Tuning a nanobody against the toxin ParE1/3/4

The surface this nanobody covers is a mostly helical face of the toxin ParE1/3/4 from Sphaerotilaceae, where hydrophobic side chains lie among charged ones. All structures here are models, and every statement about binding is a prediction drawn from the modelled interface, with nothing measured.

Target sequence: MSARQLDWRIQAVESLRVILEHIGEHNLDAAKELFGEICKRLKLVTDFPNLYRASERVEGLREIVVTANYVVPYRITPDAVQVVDIVHARRNWPDPSASALAS

Starting nanobody: QVQLVETGGGLVQAGGSLRLSCVASGGTSSIYEMGWFRQAPGKERDFVAGIYIGIDYTYYQDSVKGRFTISRDNAKNTVYLQMNSLKPEDTAVYYCKADGLGSTSSGSSGDVWGRGTLVTVSS

A model of the two together, with the target as the first chain:
């Protein structure tokens, strides 16, 4: 069993792009630092999938707390770590109106 | 260890176009971001364009938006900078940079720079 691949769901990509654009409009260095921190934690998860705690919000997911403000829910599959979303820590997630996570 | 090689620089007239390439080799699986910087004579090295690798999100310095496009060939660890509508003030040595999850022992926190390629825009 080798290290798992990193698999980004479309919702996670879209969410992260929005977050990085918003931060980067005001502070490009802060946006770059956030992205780097997310990548570092996701790399650890590909080596140690159970490193972070199981989600109490969505059964079957685990959550990385990246900063005080951001959480990265992910799913473990045999071949991959699937990045499900990037969410603000205070946001009501999963959003019922955005039930694409269930599909 | 990651190495970056820029190509595509040269002399071009104002209004012209040029395409730069940056090929990354060596332990490239840890690279999460690549970008282009430039340094005009007597000036500090300035950011030009970047790309967040995992999500293919591109971003640009205001002075080049609409004229320059960064892109990536996922299969070849190569990043391009397409430069259109070039102006004499674009004259500089252009450097490729890669940010990775590397060791701090090389004097960078996983950052690697290329050797640069000269772009000269004549009026």
């Amino acid at each position: 069993m080798s290290a798992r691949q990193l698999d980004w769901r479309i919702q996670a990509v879209e969410s992260l792009r929005v977050i990085l654009e918003h931060i980067g409009e005001h502070n490009l260095d802060a946006a770059k630092e956030l992205f780097g921190e997310i990548c570092k934690r996701l790399k650890l998860v590909t080596d140690f999938p159970n490193l972070y705690r199981a989600s109490e919000r969505v059964e079957g997911l685990r959550e990385i707390v990246v900063t005080a403000n951001y959480v990265v829910p992910y799913r473990i599959t045999p071949d991959a770590v699937q990045v499900v979303d990037i969410v603000h820590a205070r946001r009501n997630w999963p959003d019922p109106s955005a039930s694409a996570l269930a599909s | 260890q990651v190495q970056l090689v820029e190509t595509g620089g040269g002399l071009v007239q104002a209004g012209g176009s040029l395409r730069l390439s940056c090929v990354a080799s060596g332990g490239t699986s840890s690279i999460y971001e690549m970008g282009w910087f430039r340094q005009a004579p007597g000036k500090e090295r300035d950011f030009v364009a970047g790309i967040y690798i995992g999500i293919d999100y591109t971003y640009y310095q205001d002075s080049v938006k609409g004229r320059f496009t960064i892109s990536r060939d996922n299969a070849k660890n190569t990043v391009y900078l397409q430069m259109n509508s070039l102006k004499p003030e674009d004259t500089a040595v252009y450097y490729c940079k890669a940010d990775g999850l590397g060791s701090t022992s090389s004097g960078s926190s996983g950052d690697v720079w290329g050797r640069g390629t000269l772009v000269t825009v004549s009026s």

Numbering is sequential along each chain, with no antibody scheme applied. Each round mutates the incumbent, meaning the best design so far, and is judged against it. Mutations are always in the binder.

Round 1 is p.Tyr57His, and the predicted annotation is affinity-enhancing. In CDR2, the tyrosine lies against target Arg17 and Glu21, while the histidine keeps only Arg17. A smaller polar ring may suit this charged spot, though the contacts alone don't explain the gain. His57 is carried forward.

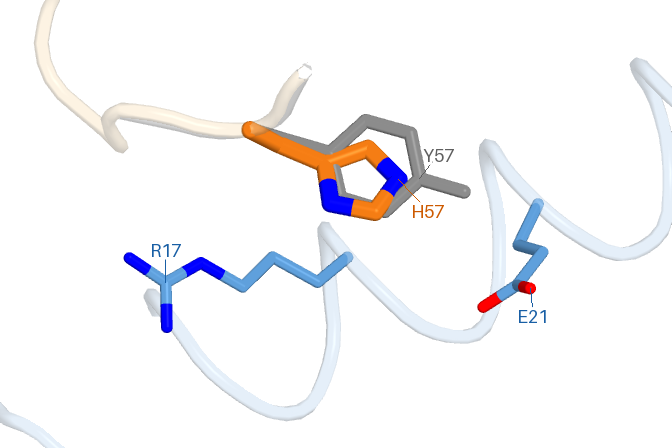
The p.Tyr57His site with target Arg17 and Glu21, showing the old side chain in gray, the new one in orange and target residues in blue. Each close-up shows one of several predicted models, with close polar atoms joined by dashes; the text counts only contacts that most of the models share.

Following p.Tyr59Arg in round 2, the binder is predicted to bind far less tightly. Tyr59 of CDR2 rests on target Leu28 and hydrogen-bonds to Lys32, whereas the arginine variant cannot be placed with confidence. Swapping that lysine's partner for another positive charge is a likely cause. Tyr59 stays.

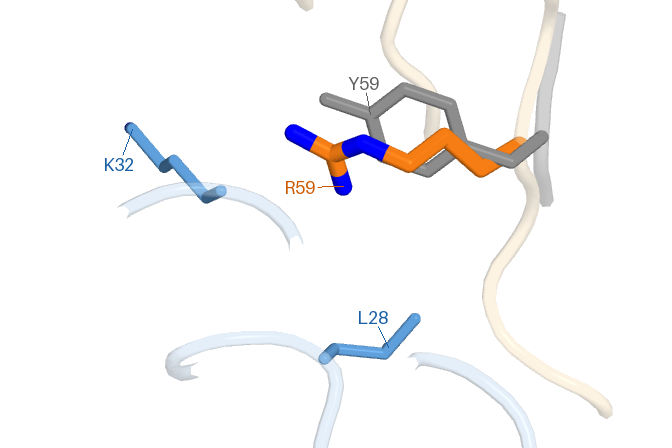
The p.Tyr59Arg site with target Leu28 and Lys32.

For round 3, consider p.Ile55Lys, which greatly worsens predicted binding. Ile55 of CDR2 nestles among target Trp8, Val13, Leu16 and Phe35, with a backbone hydrogen bond to Arg17. Lysine yields no reliable pose, plausibly because burying a charge in such a greasy pocket is costly.

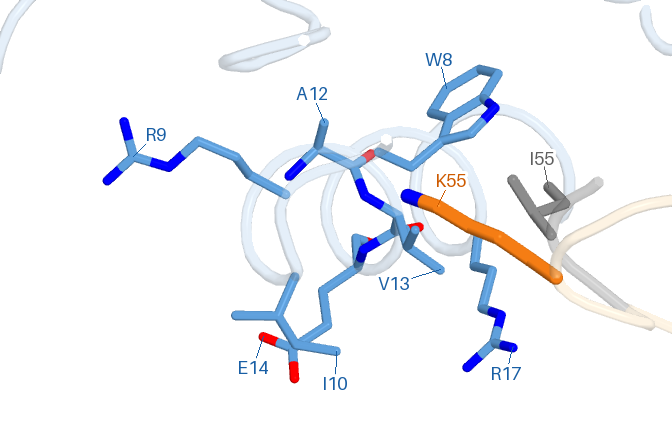
The p.Ile55Lys variant laid onto the earlier pose, with target residues including Trp8, Val13 and Arg17.

Round 4, p.Ile55Leu, is annotated as strongly affinity-reducing in the model. Leucine matches isoleucine in size and hydrophobicity, yet the binder's placement again becomes uncertain. The pocket seems to read shape too, and leucine branches one carbon farther from the backbone.

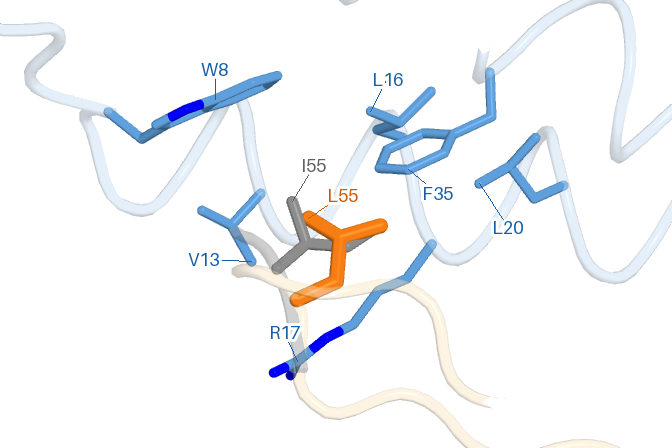
The p.Ile55Leu site with target Trp8, Val13, Leu16, Arg17, Leu20 and Phe35.

With p.Tyr32Ala in round 5, much weaker binding is expected. This CDR1 tyrosine spans target Phe35, Gly36 and Cys39, and alanine reaches only Phe35. A new backbone hydrogen bond from binder Gly102 to target Gly36 does not compensate. Glycine leaves a flat patch on a helix, which a broad ring probably covers well.

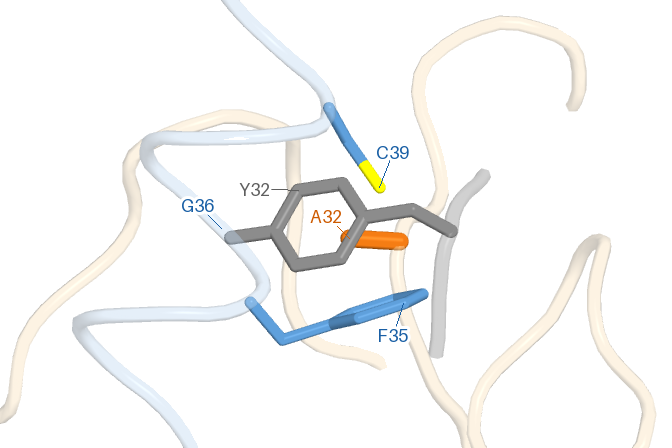
The p.Tyr32Ala site with target Phe35, Gly36 and Cys39.

Round 6 brings p.Asp56Gly, which sharply worsens modelled binding. Both residues merely graze target Arg17, so direct contacts don't account for the drop. Glycine may loosen CDR2 right beside Ile55, or the loop may miss a negative charge near the arginine. Asp56 is retained.

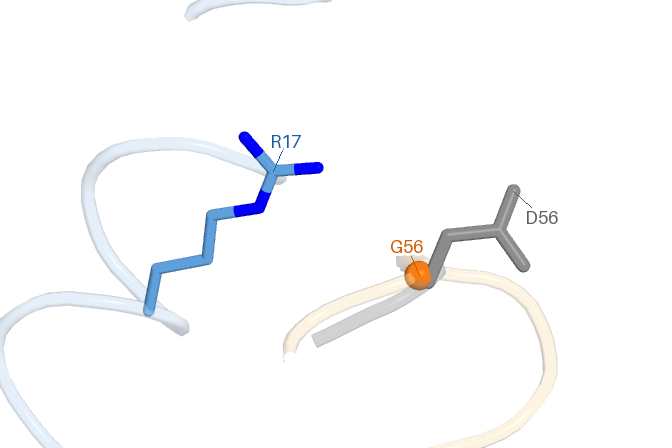
The p.Asp56Gly site with target Arg17.

The predicted annotation for round 7, p.Tyr59Met, is affinity-reducing. Methionine still touches target Leu28 but loses the hydrogen bond to Lys32. Binder Asp99 also loses its salt bridge to that lysine, while framework Phe47 gains contact with it. Together with round 2, this suggests position 59 needs both a nonpolar surface and a polar partner for Lys32.

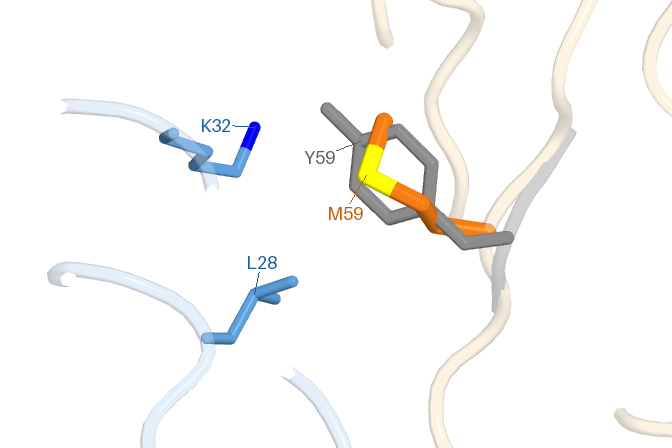
The p.Tyr59Met site with target Leu28 and Lys32.

Following p.His57Arg in round 8, the binder is expected to hold the target far less tightly. Histidine leans on target Arg17, while arginine leaves the model without a dependable pose. Repulsion between the two arginines is a reasonable guess, even with target Glu21 nearby. His57 remains.

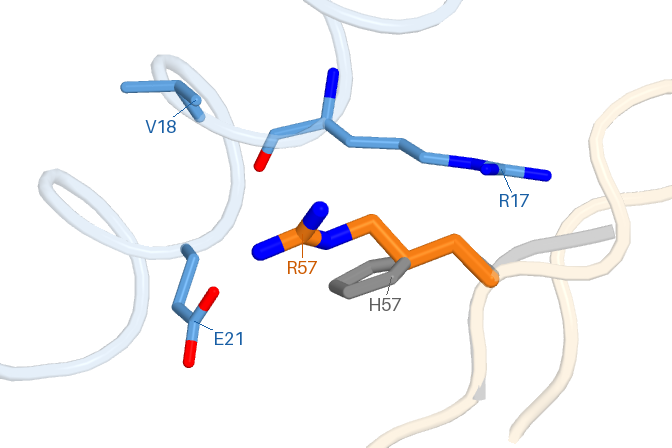
The p.His57Arg variant laid onto the earlier pose, with target Arg17, Val18 and Glu21.

Round 9 tries p.Tyr52Arg, which is much worse for predicted binding. The CDR2 tyrosine sits against target Leu20, Lys32 and Phe35, and the arginine variant has no trustworthy placement. It presumably fits poorly between hydrophobic residues and beside a like charge.

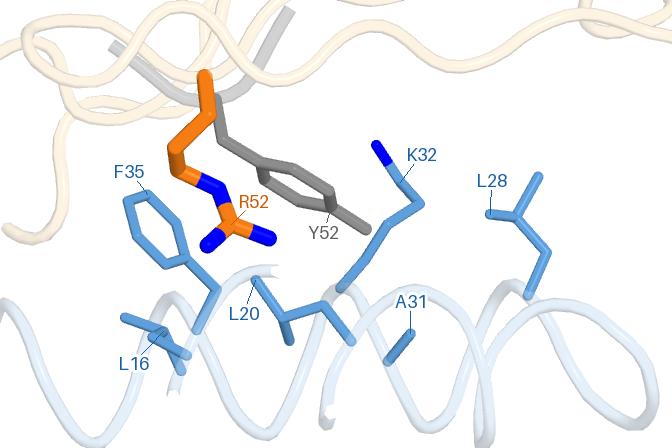
The p.Tyr52Arg variant laid onto the earlier pose, with target residues including Leu20, Lys32 and Phe35.

In round 10, p.Tyr52Trp comes out as strongly affinity-reducing by prediction. Tryptophan keeps the tyrosine's partners and adds target Ala31, so lost contact is not the explanation. The larger ring may crowd the site. Touching more of the target need not mean fitting it better, and Tyr52 stays.

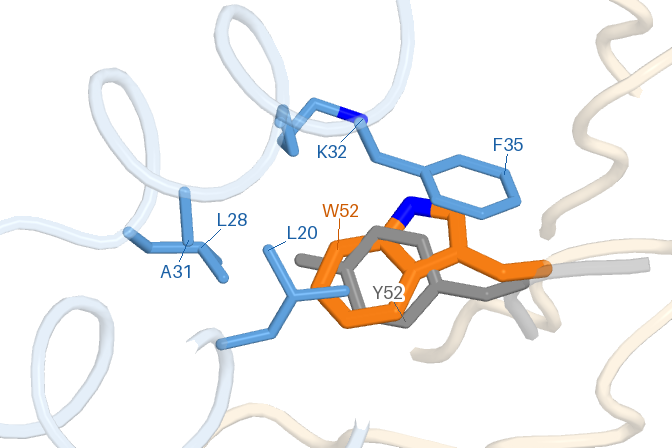
The p.Tyr52Trp site with target Leu20, Leu28, Ala31, Lys32 and Phe35.

After p.Ile55Thr in round 11, computed binding is far weaker. Threonine branches at the beta carbon as isoleucine does, but gives no convincing pose. It is shorter and carries a hydroxyl, which the pocket around target Trp8 and Phe35 probably cannot satisfy.

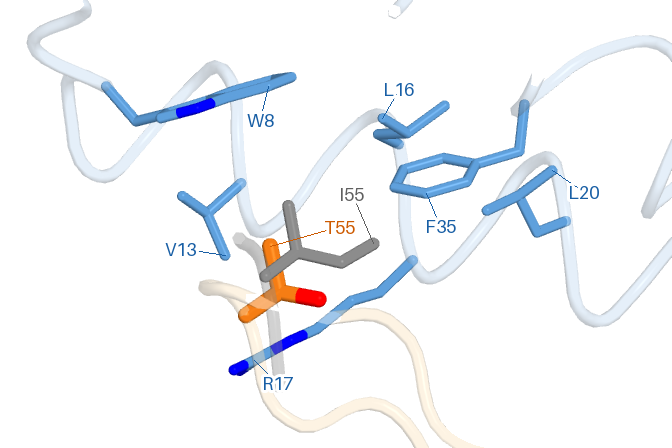
The p.Ile55Thr variant laid onto the earlier pose, with target Trp8, Val13, Leu16, Arg17, Leu20 and Phe35.

For round 12, consider p.Ile55Val, which worsens predicted binding. Valine preserves contact with target Trp8, Val13 and Phe35 and the backbone bond to Arg17, but no longer reaches Leu16. Its loss is milder than with lysine, leucine or threonine, suggesting that the pocket prefers a nonpolar, beta-branched side chain of isoleucine's length. Ile55 stays.

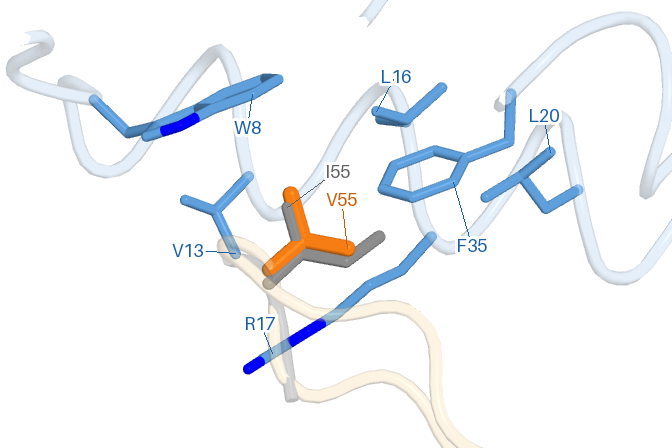
The p.Ile55Val site with target Trp8, Val13, Leu16, Arg17, Leu20 and Phe35.

Round 13 is p.Gly54Ala, annotated as affinity-enhancing in the model. The CDR2 glycine only brushes target Trp8, whereas alanine packs against it, and neighbouring Ile55 gains side-by-side contact with target Arg17. The methyl group likely fills a small gap and may steady the loop. Ala54 joins the incumbent.

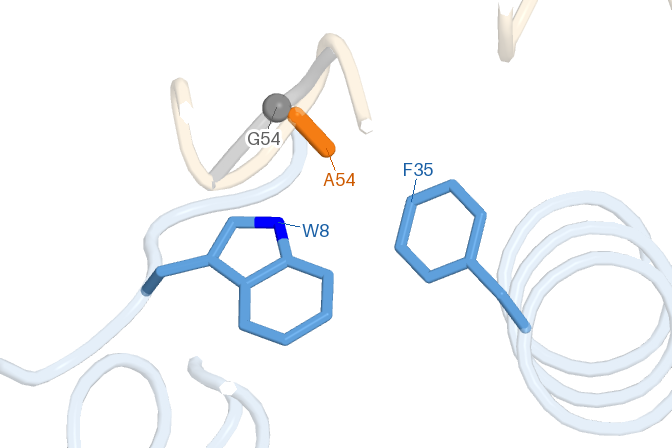
The p.Gly54Ala site with target Trp8 and Phe35.

Following p.Asp111Glu in round 14, the binder is predicted to bind more tightly. Neither residue at this CDR3 position makes lasting contact with the target, and the charge is unchanged, so the interface offers no explanation. Glu111 is carried forward.

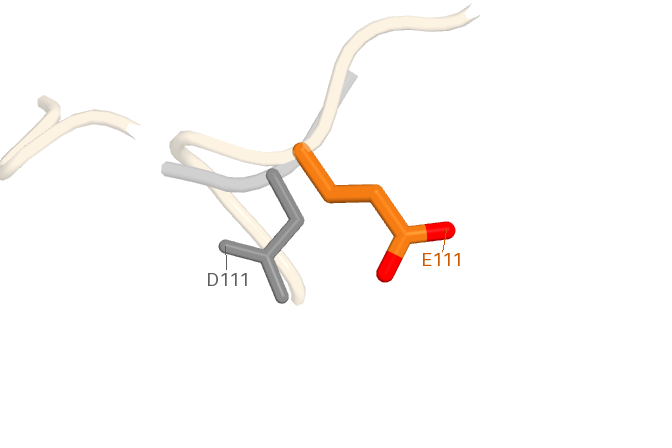
The p.Asp111Glu site, with no target residue close enough to be drawn.

Round 15 takes p.Ile53Pro, which greatly worsens expected binding. Ile53 only skims target Phe35, and proline makes no stable contact. Elsewhere, Ile55 stops packing against target Arg17 and Tyr59 loses its hydrogen bond to Lys32, although His57 picks up Leu20. These scattered changes suggest that proline distorts CDR2. Ile53 is kept.

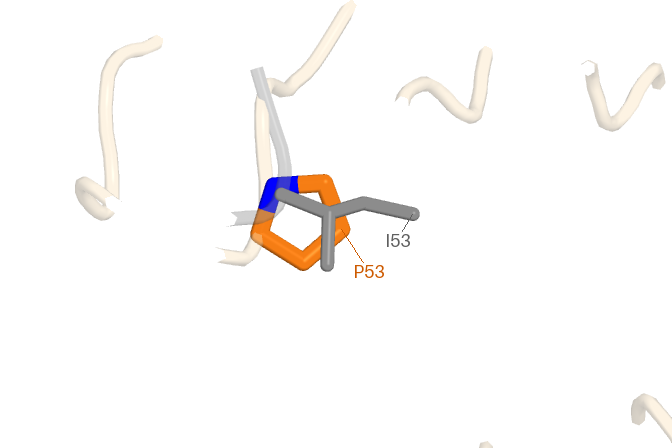
The p.Ile53Pro site, with no target residue near enough to be drawn.

The predicted annotation for round 16, p.Gly100Ile + p.Ser109Lys, is affinity-enhancing. Neither CDR3 position has a steady target contact beforehand, and Ile100 still has none. Lys109 forms salt bridges with target Glu33 and Glu37 and lies over Gly36, though it also approaches the like-charged Lys40. Binder Asp99 makes its salt bridge to target Lys32 in this model, and binder Thr104 gains contact with Leu44. Charge pairing is an attractive explanation, but Ile100 could be shaping the loop, and neither mutation is tested alone. Both enter the incumbent.

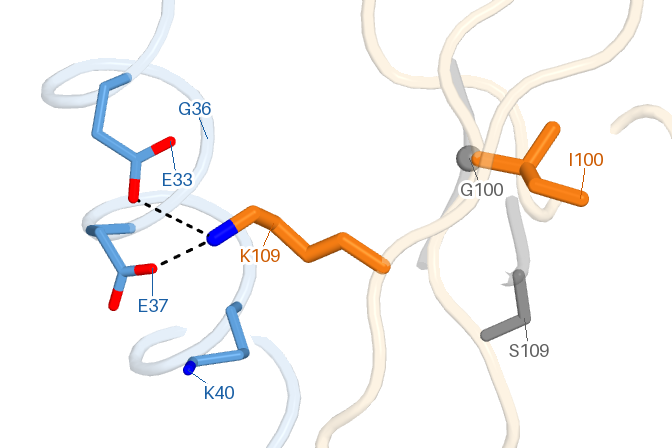
The p.Gly100Ile + p.Ser109Lys change, with the old binder laid onto the new pose and target Glu33, Gly36, Glu37 and Lys40 drawn.

With p.Gly107Arg in round 17, the binder is expected to bind about as tightly as the incumbent. Glycine and arginine alike make only glancing contact with target Lys40, so this CDR3 position appears peripheral. Gly107 stays.

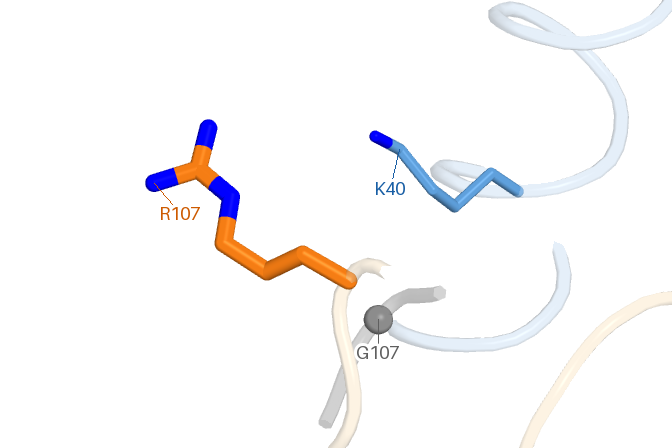
The p.Gly107Arg site with target Lys40.

The best design overall is the one from round 16, carrying p.Gly54Ala + p.Tyr57His + p.Gly100Ile + p.Ser109Lys + p.Asp111Glu. It is predicted to bind far better than the start, and its interface is modelled with confidence.

Final nanobody: QVQLVETGGGLVQAGGSLRLSCVASGGTSSIYEMGWFRQAPGKERDFVAGIYIAIDHTYYQDSVKGRFTISRDNAKNTVYLQMNSLKPEDTAVYYCKADILGSTSSGSKGEVWGRGTLVTVSS

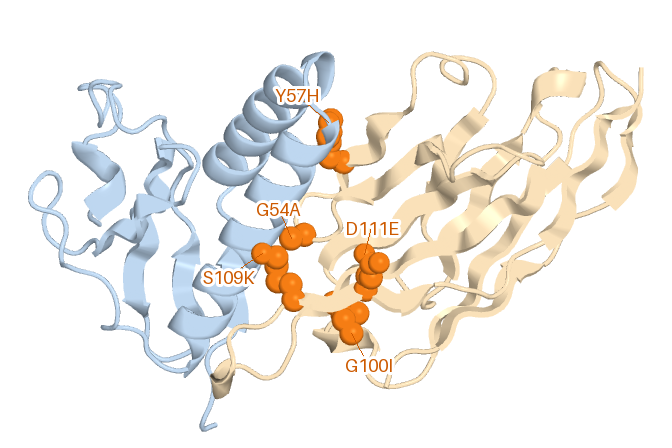
The whole final complex, with the target in pale blue, the binder in pale orange and side chains that differ from the start as orange spheres.

So what does this target want? The predictions favor a closely fitted hydrophobic core: binder Ile55 in the pocket of target Trp8, Val13, Leu16 and Phe35, a small Ala54 against Trp8, and tyrosines at binder positions 32 and 52, both touching Phe35. At position 57 they favor histidine, which in the final model meets target Arg17 and hydrogen-bonds to Glu21.

Around that core, the models favor complementary polar groups. Target Lys32 is met by binder Tyr59, Glu33 and Asp99, while the target's own Glu33 and Glu37 pair with binder Lys109, introduced together with Ile100. Binder Leu101 and Thr104 extend coverage along the helix from target Cys39 to Asp47, though neither is varied here. Glu111 is favored for reasons the contacts don't reveal.

The predictions argue against arginine at binder positions 52, 57 and 59, each near a positive target residue, and against every replacement tried for Ile55. They also disfavor shrinking Tyr32, enlarging Tyr52, trading Tyr59 for methionine, and putting proline at 53 or glycine at 56, even though those last two positions hardly touch the target.